The target is a surface-adhesin E family protein from Burkholderia gladioli.

Target sequence: MDLSQRCAAFALMGLASTVASAANWQPVDTVEADGIHFFVDRASLVKNGPFTKVWVKANADRVQRYSTPDGPRFYHSAISQYLFKCGAGQVAIAQSVTYSDLDGGGTPIDNVKYPAPEHDLAETVPGSVGDGLLKFVCAR

Starting binder sequence: MKKVFALFPFRVKEDSKAKGKKITEEDLSDFDLKSLRLLEKNGYEIISIEKVEKRVIVRAVKKK

Structure prediction before any mutation:
Amino acid sequence: MDLSQRCAAFALMGLASTVASAANWQPVDTVEADGIHFFVDRASLVKNGPFTKVWVKANADRVQRYSTPDGPRFYHSAISQYLFKCGAGQVAIAQSVTYSDLDGGGTPIDNVKYPAPEHDLAETVPGSVGDGLLKFVCAR
Amino acid sequence: MKKVFALFPFRVKEDSKAKGKKITEEDLSDFDLKSLRLLEKNGYEIISIEKVEKRVIVRAVKKK
């Protein structure tokens, strides 16, 4: 009785399951950002009541620095899930991951999750990146 | 009238509320500082810049 070949075949077919998932990074050219380029993944866009969630990628031509209690951190890209309330002109962040290389490459530097982002909504600053992203996402 | 604005929140990692404190323009990335300048250019006076939970918010009042 030789079941090992059949078991191996079934295991391999299980590993080959097809889940179609493709990011659709669209550049947001209307946002001025001093060598930082923004992309919205429209394929990740989810509407839930008055809220819209979507992933946004930021690629910086030059290394970006920010302060933490443990010292400065450095990154070249960020991939963040934004929460928009389009009718109110409001934005919050649900999650943000910074990376050492462009396009979410290299190593993750930081991964920050915000547990209740709908309670953190605030207006975008007019003319800012947040305002440009809101207009891009909330437009048809 | 006083309004609350969100800056680009991924620039600042907040460890805990034990470190929650008022921050200054010197703590902002160039990106967030530009947003602060745009707010001033739109006629707002900055009242405070604060870490709230794990984000940076600005409280401002319109001068005009």
């Amino acid at each position: 009785m030789d079941l090992s070949q059949r078991c191996a075949a079934f295991a391999l077919m299980g590993l080959a399951s097809t889940v179609a998932s493709a990011a659709n990074w669209q550049p947001v050219d209307t946002v001025e950002a001093d060598g930082i380029h923004f992309f919205v993944d429209r394929a990740s866009l989810v509407k839930n009541g008055p809220f819209t969630k979507v992933w946004v990628k930021a690629n910086a031509d030059r290394v970006q620095r920010y302060s933490t209690p443990d010292g400065p951190r450095f990154y070249h890209s960020a991939i963040s899930q934004y929460l928009f309330k389009c009718g109110a002109g409001q934005v919050a962040i649900a999650q943000s991951v910074t990376y050492s290389d462009l396009d979410g490459g290299g190593t993750p530097i930081d991964n920050v999750k915000y547990p209740a982002p709908e309670h953190d909504l605030a207006e975008t600053v007019p003319g800012s990146v947040g305002d440009g992203l809101l207009k891009f996402v909330c437009a048809r | 009238m006083k309004k609350v604005f969100a800056l680009f929140p991924f620039r600042v990692k907040e460890d805990s509320k034990a470190k929650g404190k008022k921050i200054t323009e010197e703590d902002l990335s160039d990106f967030d500082l530009k947003s602060l300048r745009l707010l001033e250019k739109n006629g707002y006076e900055i009242i405070s810049i604060e870490k709230v939970e794990k984000r940076v918010i600005v409280r401002a009042v319109k001068k005009k």

All structures and binding outcomes here are computed predictions, not measurements.

What happens in trial 1, when the binder takes F8E, E14T, F31D and K51Q?

Result: Predicted affinity is much higher, and this becomes the parent sequence. Loop residue F8 lay against target Y82 and V129; E8 touches S128 and V129 and hydrogen-bonds to the backbone of V129 and G130. T14 gains target S67, while position 51 stays out of contact. On the helix, F31D gives up target A33, I36, F38 and V129, but the pose shifts and binder F10 takes over A33 and F38. The new backbone bonds plausibly help, though no edit is isolated.

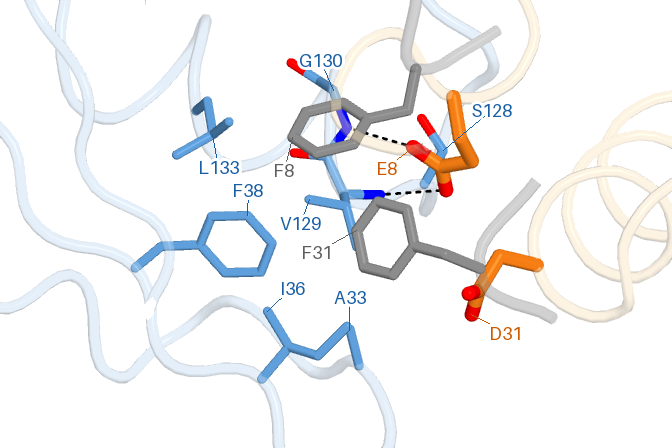
F8E and F31D near target A33, F38, S128, V129 and G130, with old side chains gray, new ones orange and target residues blue. Each close-up shows one of several predicted models, with close polar atoms joined by dashes; only those that persist from model to model count as bonds in the text.

How does the binder take to added hydroxyls in trial 2, F5Y and F10Y?

Result: It is predicted to bind far worse. Y5, on the first strand, keeps target E123 and V125 and adds T124. Y10 keeps target F38 and V129 but loses A33, and binder N42 leaves target P126. Burying a hydroxyl can be costly, but these modest changes do not fully explain the drop.

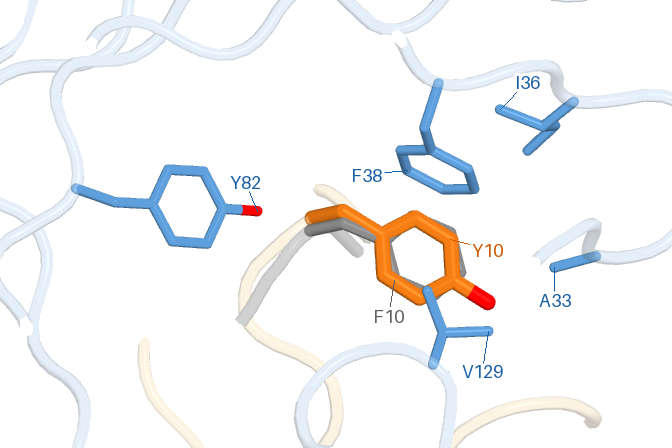
F10Y beside target A33, F38 and V129.

What do the polar edits V4Q, E8Q, F10K and V12T do in trial 3?

Result: Predicted affinity is much lower, and no reliable pose emerges. In the parent sequence, F10 sits on target A33, F38 and V129, and V12 on Y66 and Y75. Lysine probably suits that first, greasy patch poorly, and E8Q removes the charge beside the target backbone.

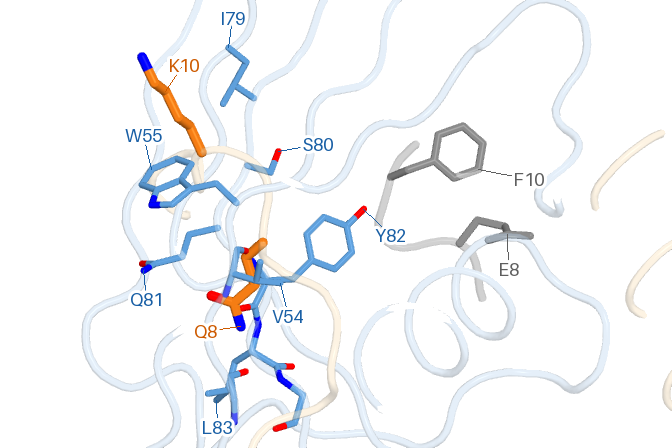
F10K and E8Q laid onto the parent's pose, with target W55, Q81, Y82 and F84.

Trial 4 combines F5Y, A6V, L7A and L38I; how does it fare?

Result: The binder is predicted to bind far worse, with no dependable placement. Binder A6 normally pairs its backbone with target E123, L7 grazes V125 and S128, and helix residue L38 rests on G127 and S128. Branched side chains might crowd this stretch, though the cause is unresolved.

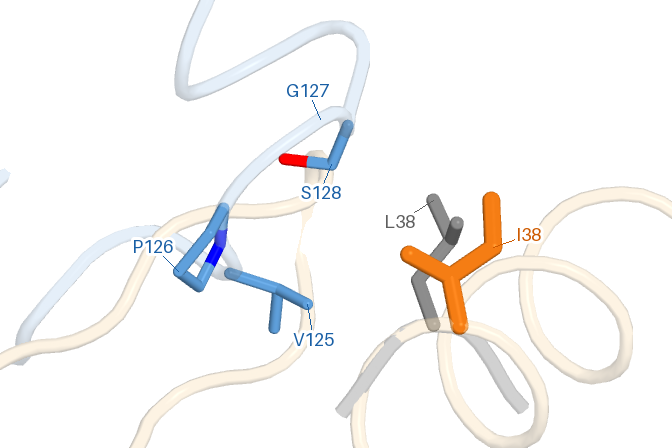
L38I laid onto the parent's pose, beside target V125 to S128.

Where does trial 5 lead, with L38I on the helix and R55E on the third strand?

Result: To much lower predicted affinity. I38 touches target V125 in place of G127 and S128. R55 formed a salt bridge with target D120, whereas E55 brings a like charge and only brushes it. Binder K54 also loses its bridge to target D110. Both edits plausibly contribute.

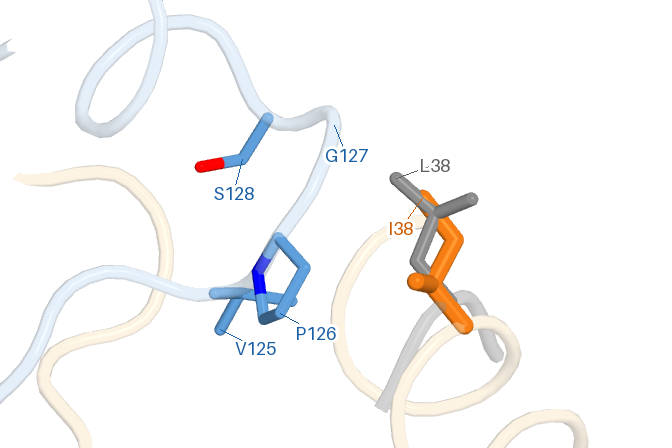
L38I beside target V125, G127 and S128.

What if trial 6 rewrites the binder's loop with E8N, P9I, R11Q and V12Y?

Result: It is predicted to bind much worse. N8, shorter and neutral, loses the bonds to the target backbone. I9 keeps proline's contacts with target V91 and I93 and adds Y82. Q11 trades target Q64 for the backbone of R65, and Y12 leaves Y66 and Y75 for V112. The loop appears to lose important anchors.

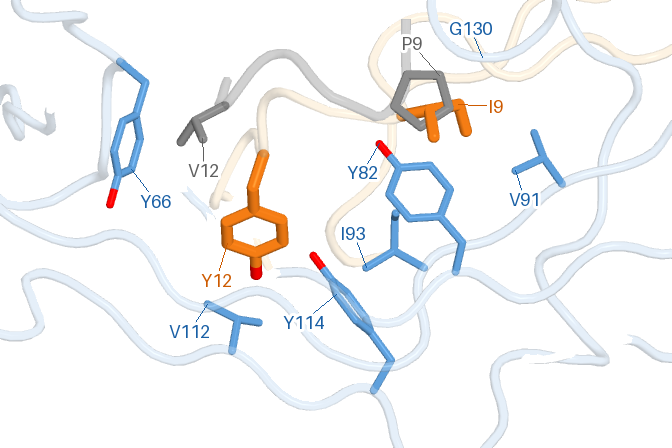
V12Y and P9I among target Y66, Y82, V91, I93 and V112.

What follows in trial 7 from replacing binder arginines, through R11Q and R55W?

Result: Predicted affinity is far lower. Q11 loses the hydrogen bond to target Q64. W55 lies on target A92 but cannot form the salt bridge with D120. Arginine's reach and charge seem to matter at one or both sites.

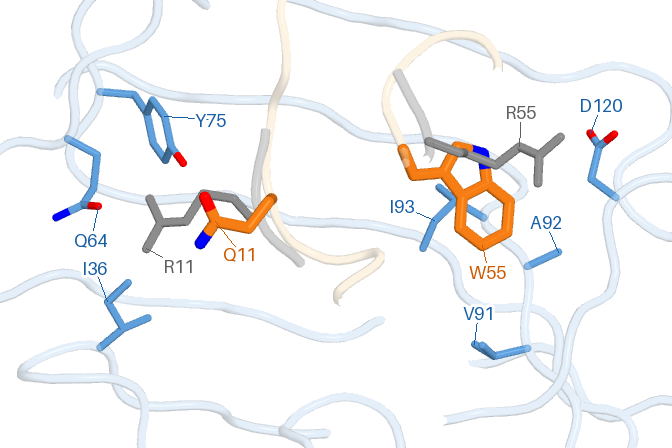
R55W and R11Q with target Q64, A92 and D120.

How do F5H, P9Y, T14Y and L38S play out in trial 8?

Result: The variant is predicted to bind far worse, and its position on the target is uncertain. Histidine and serine offer less nonpolar surface where F5 and L38 covered the target's V125 to S128 loop. The tyrosines add bulk where P9 met target V91 and I93 and T14 met S67. Either change could disturb the fit.

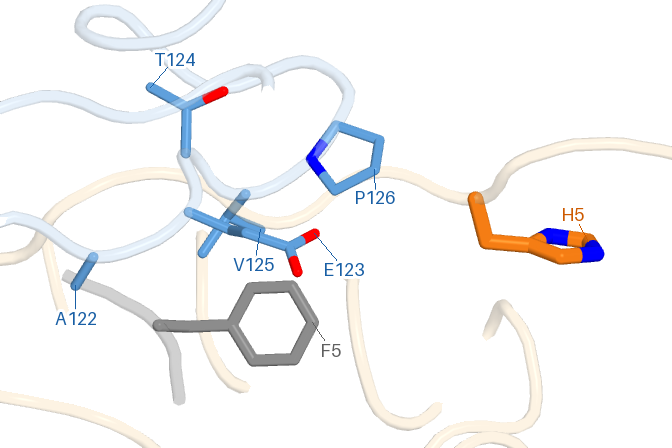
F5H laid onto the parent's pose, near target E123 and V125.

What is the effect of F5Y, L39V, K54L and I57D in trial 9?

Result: Predicted affinity is much lower. Y5 only skims target A122 to V125, although V39 retains V125. L54 keeps target V112 and adds S96, but gives up the salt bridge with D110. D57 loses a light touch on target A122. Looser packing and the missing charge pair are likely costs.

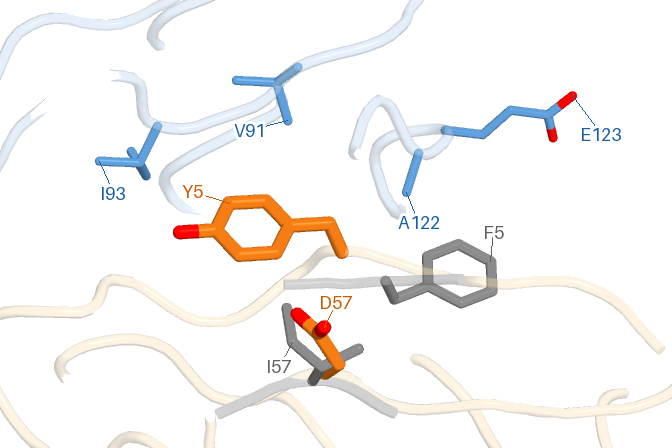
F5Y and I57D near target A122 and E123, with the old binder laid onto the new pose.

And trial 10, with T14E, D15E, N42E and R55G?

Result: The binder is predicted to bind worse, though the drop is smaller than in trial 9. E14 moves from target S67 to Y66, E15 loses the backbone pairing with S67, and E42 stays on P126. Glycine leaves target D120 unpartnered, and binder K54 lets go of D110 and V112. New packing by binder P9 and V12 apparently cannot compensate.

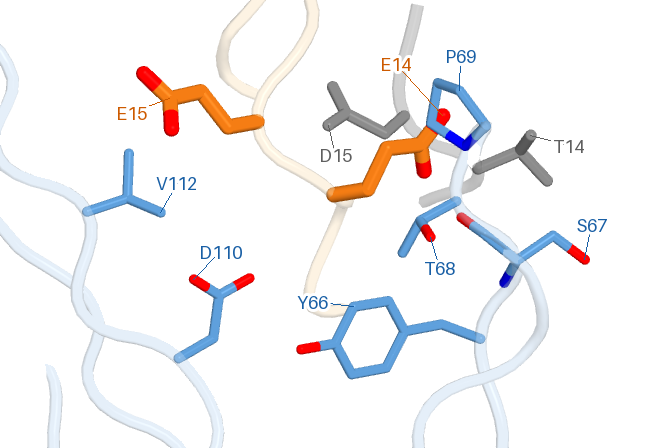
T14E and D15E near target Y66, S67 and T68, with the old binder laid onto the new pose.

What comes of F5Y, E8D, L39F and E53R in trial 11?

Result: Far lower predicted affinity, with no trustworthy pose. Aspartate keeps E8's charge but may be too short to reach the backbone of target V129 and G130. Y5 and F39 both add bulk where the parent sequence meets target V125. E53 only grazed target Y114, so its role is unclear.

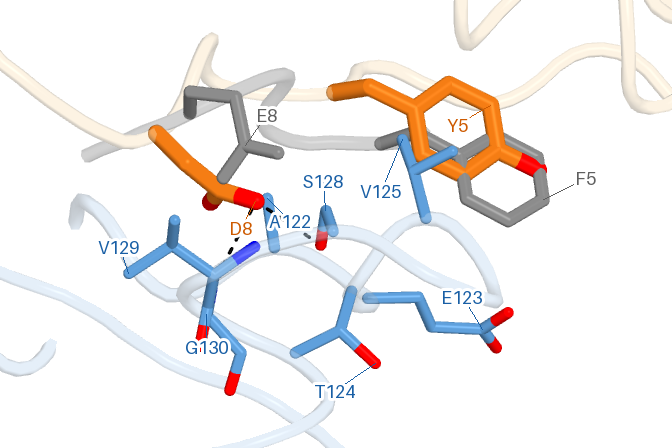
F5Y and E8D near target E123, V125, V129 and G130.

How does trial 12 go, with A6P in the strand and L38Y in the helix?

Result: The binder is predicted to bind much worse and finds no convincing placement. Proline lacks a backbone NH and fits strands poorly, so it may break A6's pairing with target E123. Tyrosine may also be too large against target G127 and S128.

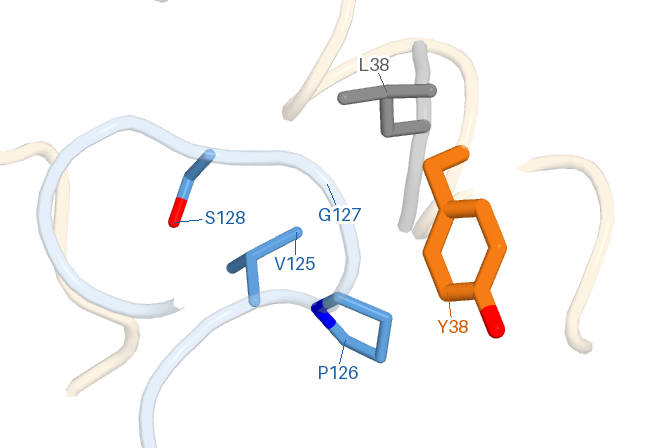
L38Y beside target V125 to S128.

Does it matter if trial 13 redistributes bulk along the helix with L38F and L39A?

Result: Predicted affinity is far lower, and the pose is unreliable. The leucines covered target G127, S128 and V125. A rigid ring at 38 and a mere methyl at 39 probably fail to reproduce that shape.

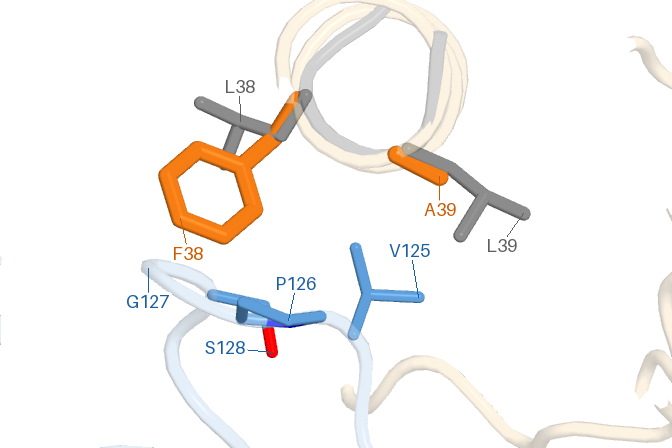
L38F and L39A laid onto the parent's pose, beside target V125 to S128.

What about F10Y and V12M together in trial 14?

Result: Predicted affinity is about the same, so the parent sequence stays. Y10 keeps target A33, F38 and V129. The longer M12 keeps target Y66 and Y75, adds T98 and hydrogen-bonds to Y75 through the backbone. Tyrosine thus seems tolerable at 10, which points to F5Y in trial 2, unless M12 offsets a loss here.

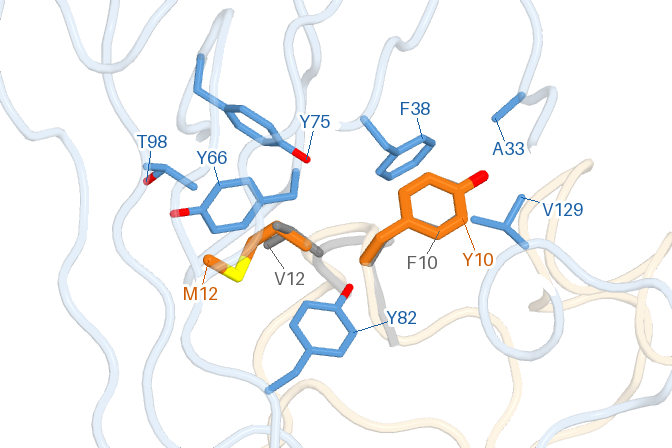
F10Y and V12M with target A33, F38, Y66, Y75, T98 and V129.

How does the binder respond to L7A, E8R, L38I and R55G in trial 15?

Result: It is predicted to bind far worse, without a credible pose. E8R reverses the charge facing target V129 and G130, and R55G removes the partner of D120. L7A and L38I alter the surface beside target S128. Any of these could contribute.

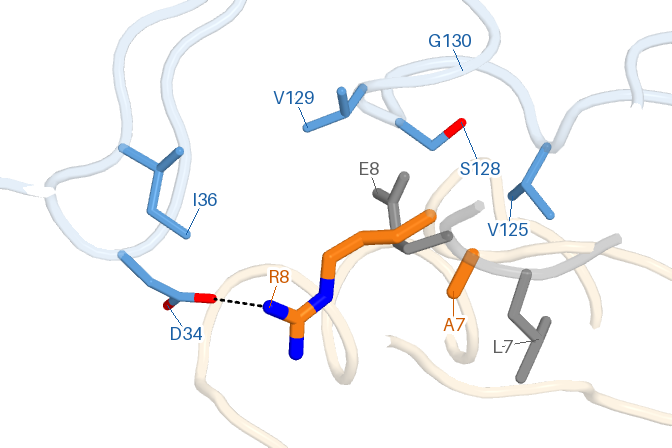
E8R and L7A near target V125, S128, V129 and G130.

What do the glutamates of trial 16, K2E and V12E, bring?

Result: Predicted affinity is higher, and both edits are carried forward. E12 keeps valine's packing on target Y66 and Y75, reaches T98 and hydrogen-bonds to S96, while binder R11 gains a bond to Y75. Position 2 has no lasting contact before or after, so V12E is the likelier cause, though it is not tested alone.

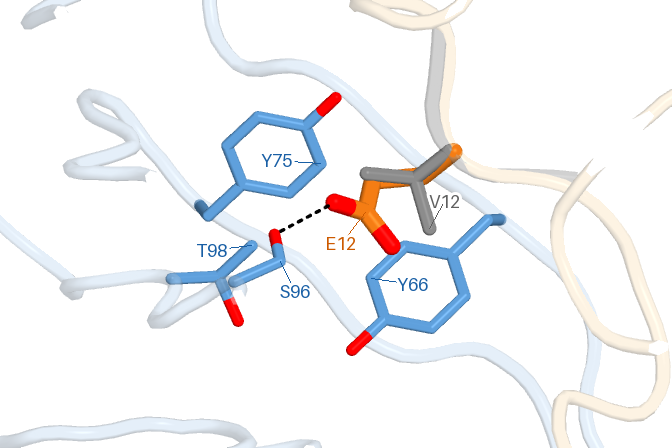
V12E among target Y66, Y75, S96 and T98.

The best design overall is that of trial 16, which carries K2E, F8E, V12E, E14T, F31D and K51Q and is predicted to bind far better than the start.

Final binder sequence: MEKVFALEPFREKTDSKAKGKKITEEDLSDDDLKSLRLLEKNGYEIISIEQVEKRVIVRAVKKK

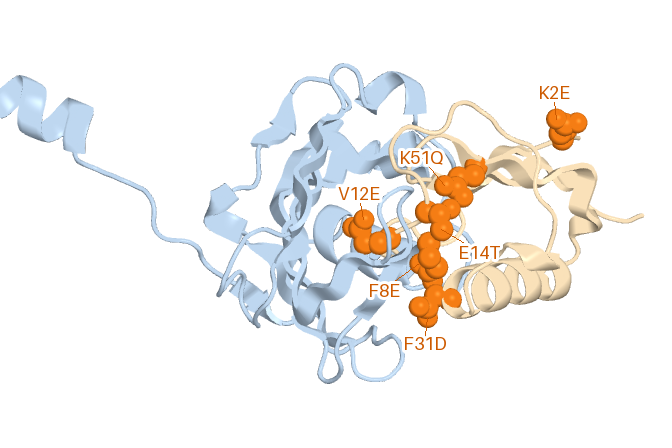
The final complex, with the target pale blue, the binder pale orange and side chains that differ from the start as orange spheres.

What, then, does this target want? The predictions favor a binder strand that pairs with target E123 through the backbone of V4 and A6, with K3 supplying a salt bridge and F5 covering V125. In the binder's loop, they favor glutamate at 8 for the backbone of target V129 and G130, P9 against V91 and I93, and an aromatic ring at 10 on A33, F38 and V129. Binder R11 hydrogen-bonds to target Q64 and Y75, and position 12 seems best served by a long side chain whose polar tip reaches S96. Leucines at 38 and 39 suit the target's V125 to S128 loop, and the positive K54 and R55 meet target D110 and D120.

The predictions disfavor designs that put proline in the pairing strand, replace F5, E8 or the helix leucines, or remove the positive charge at 54 or 55. Because those edits always come with others, each individual preference remains an inference.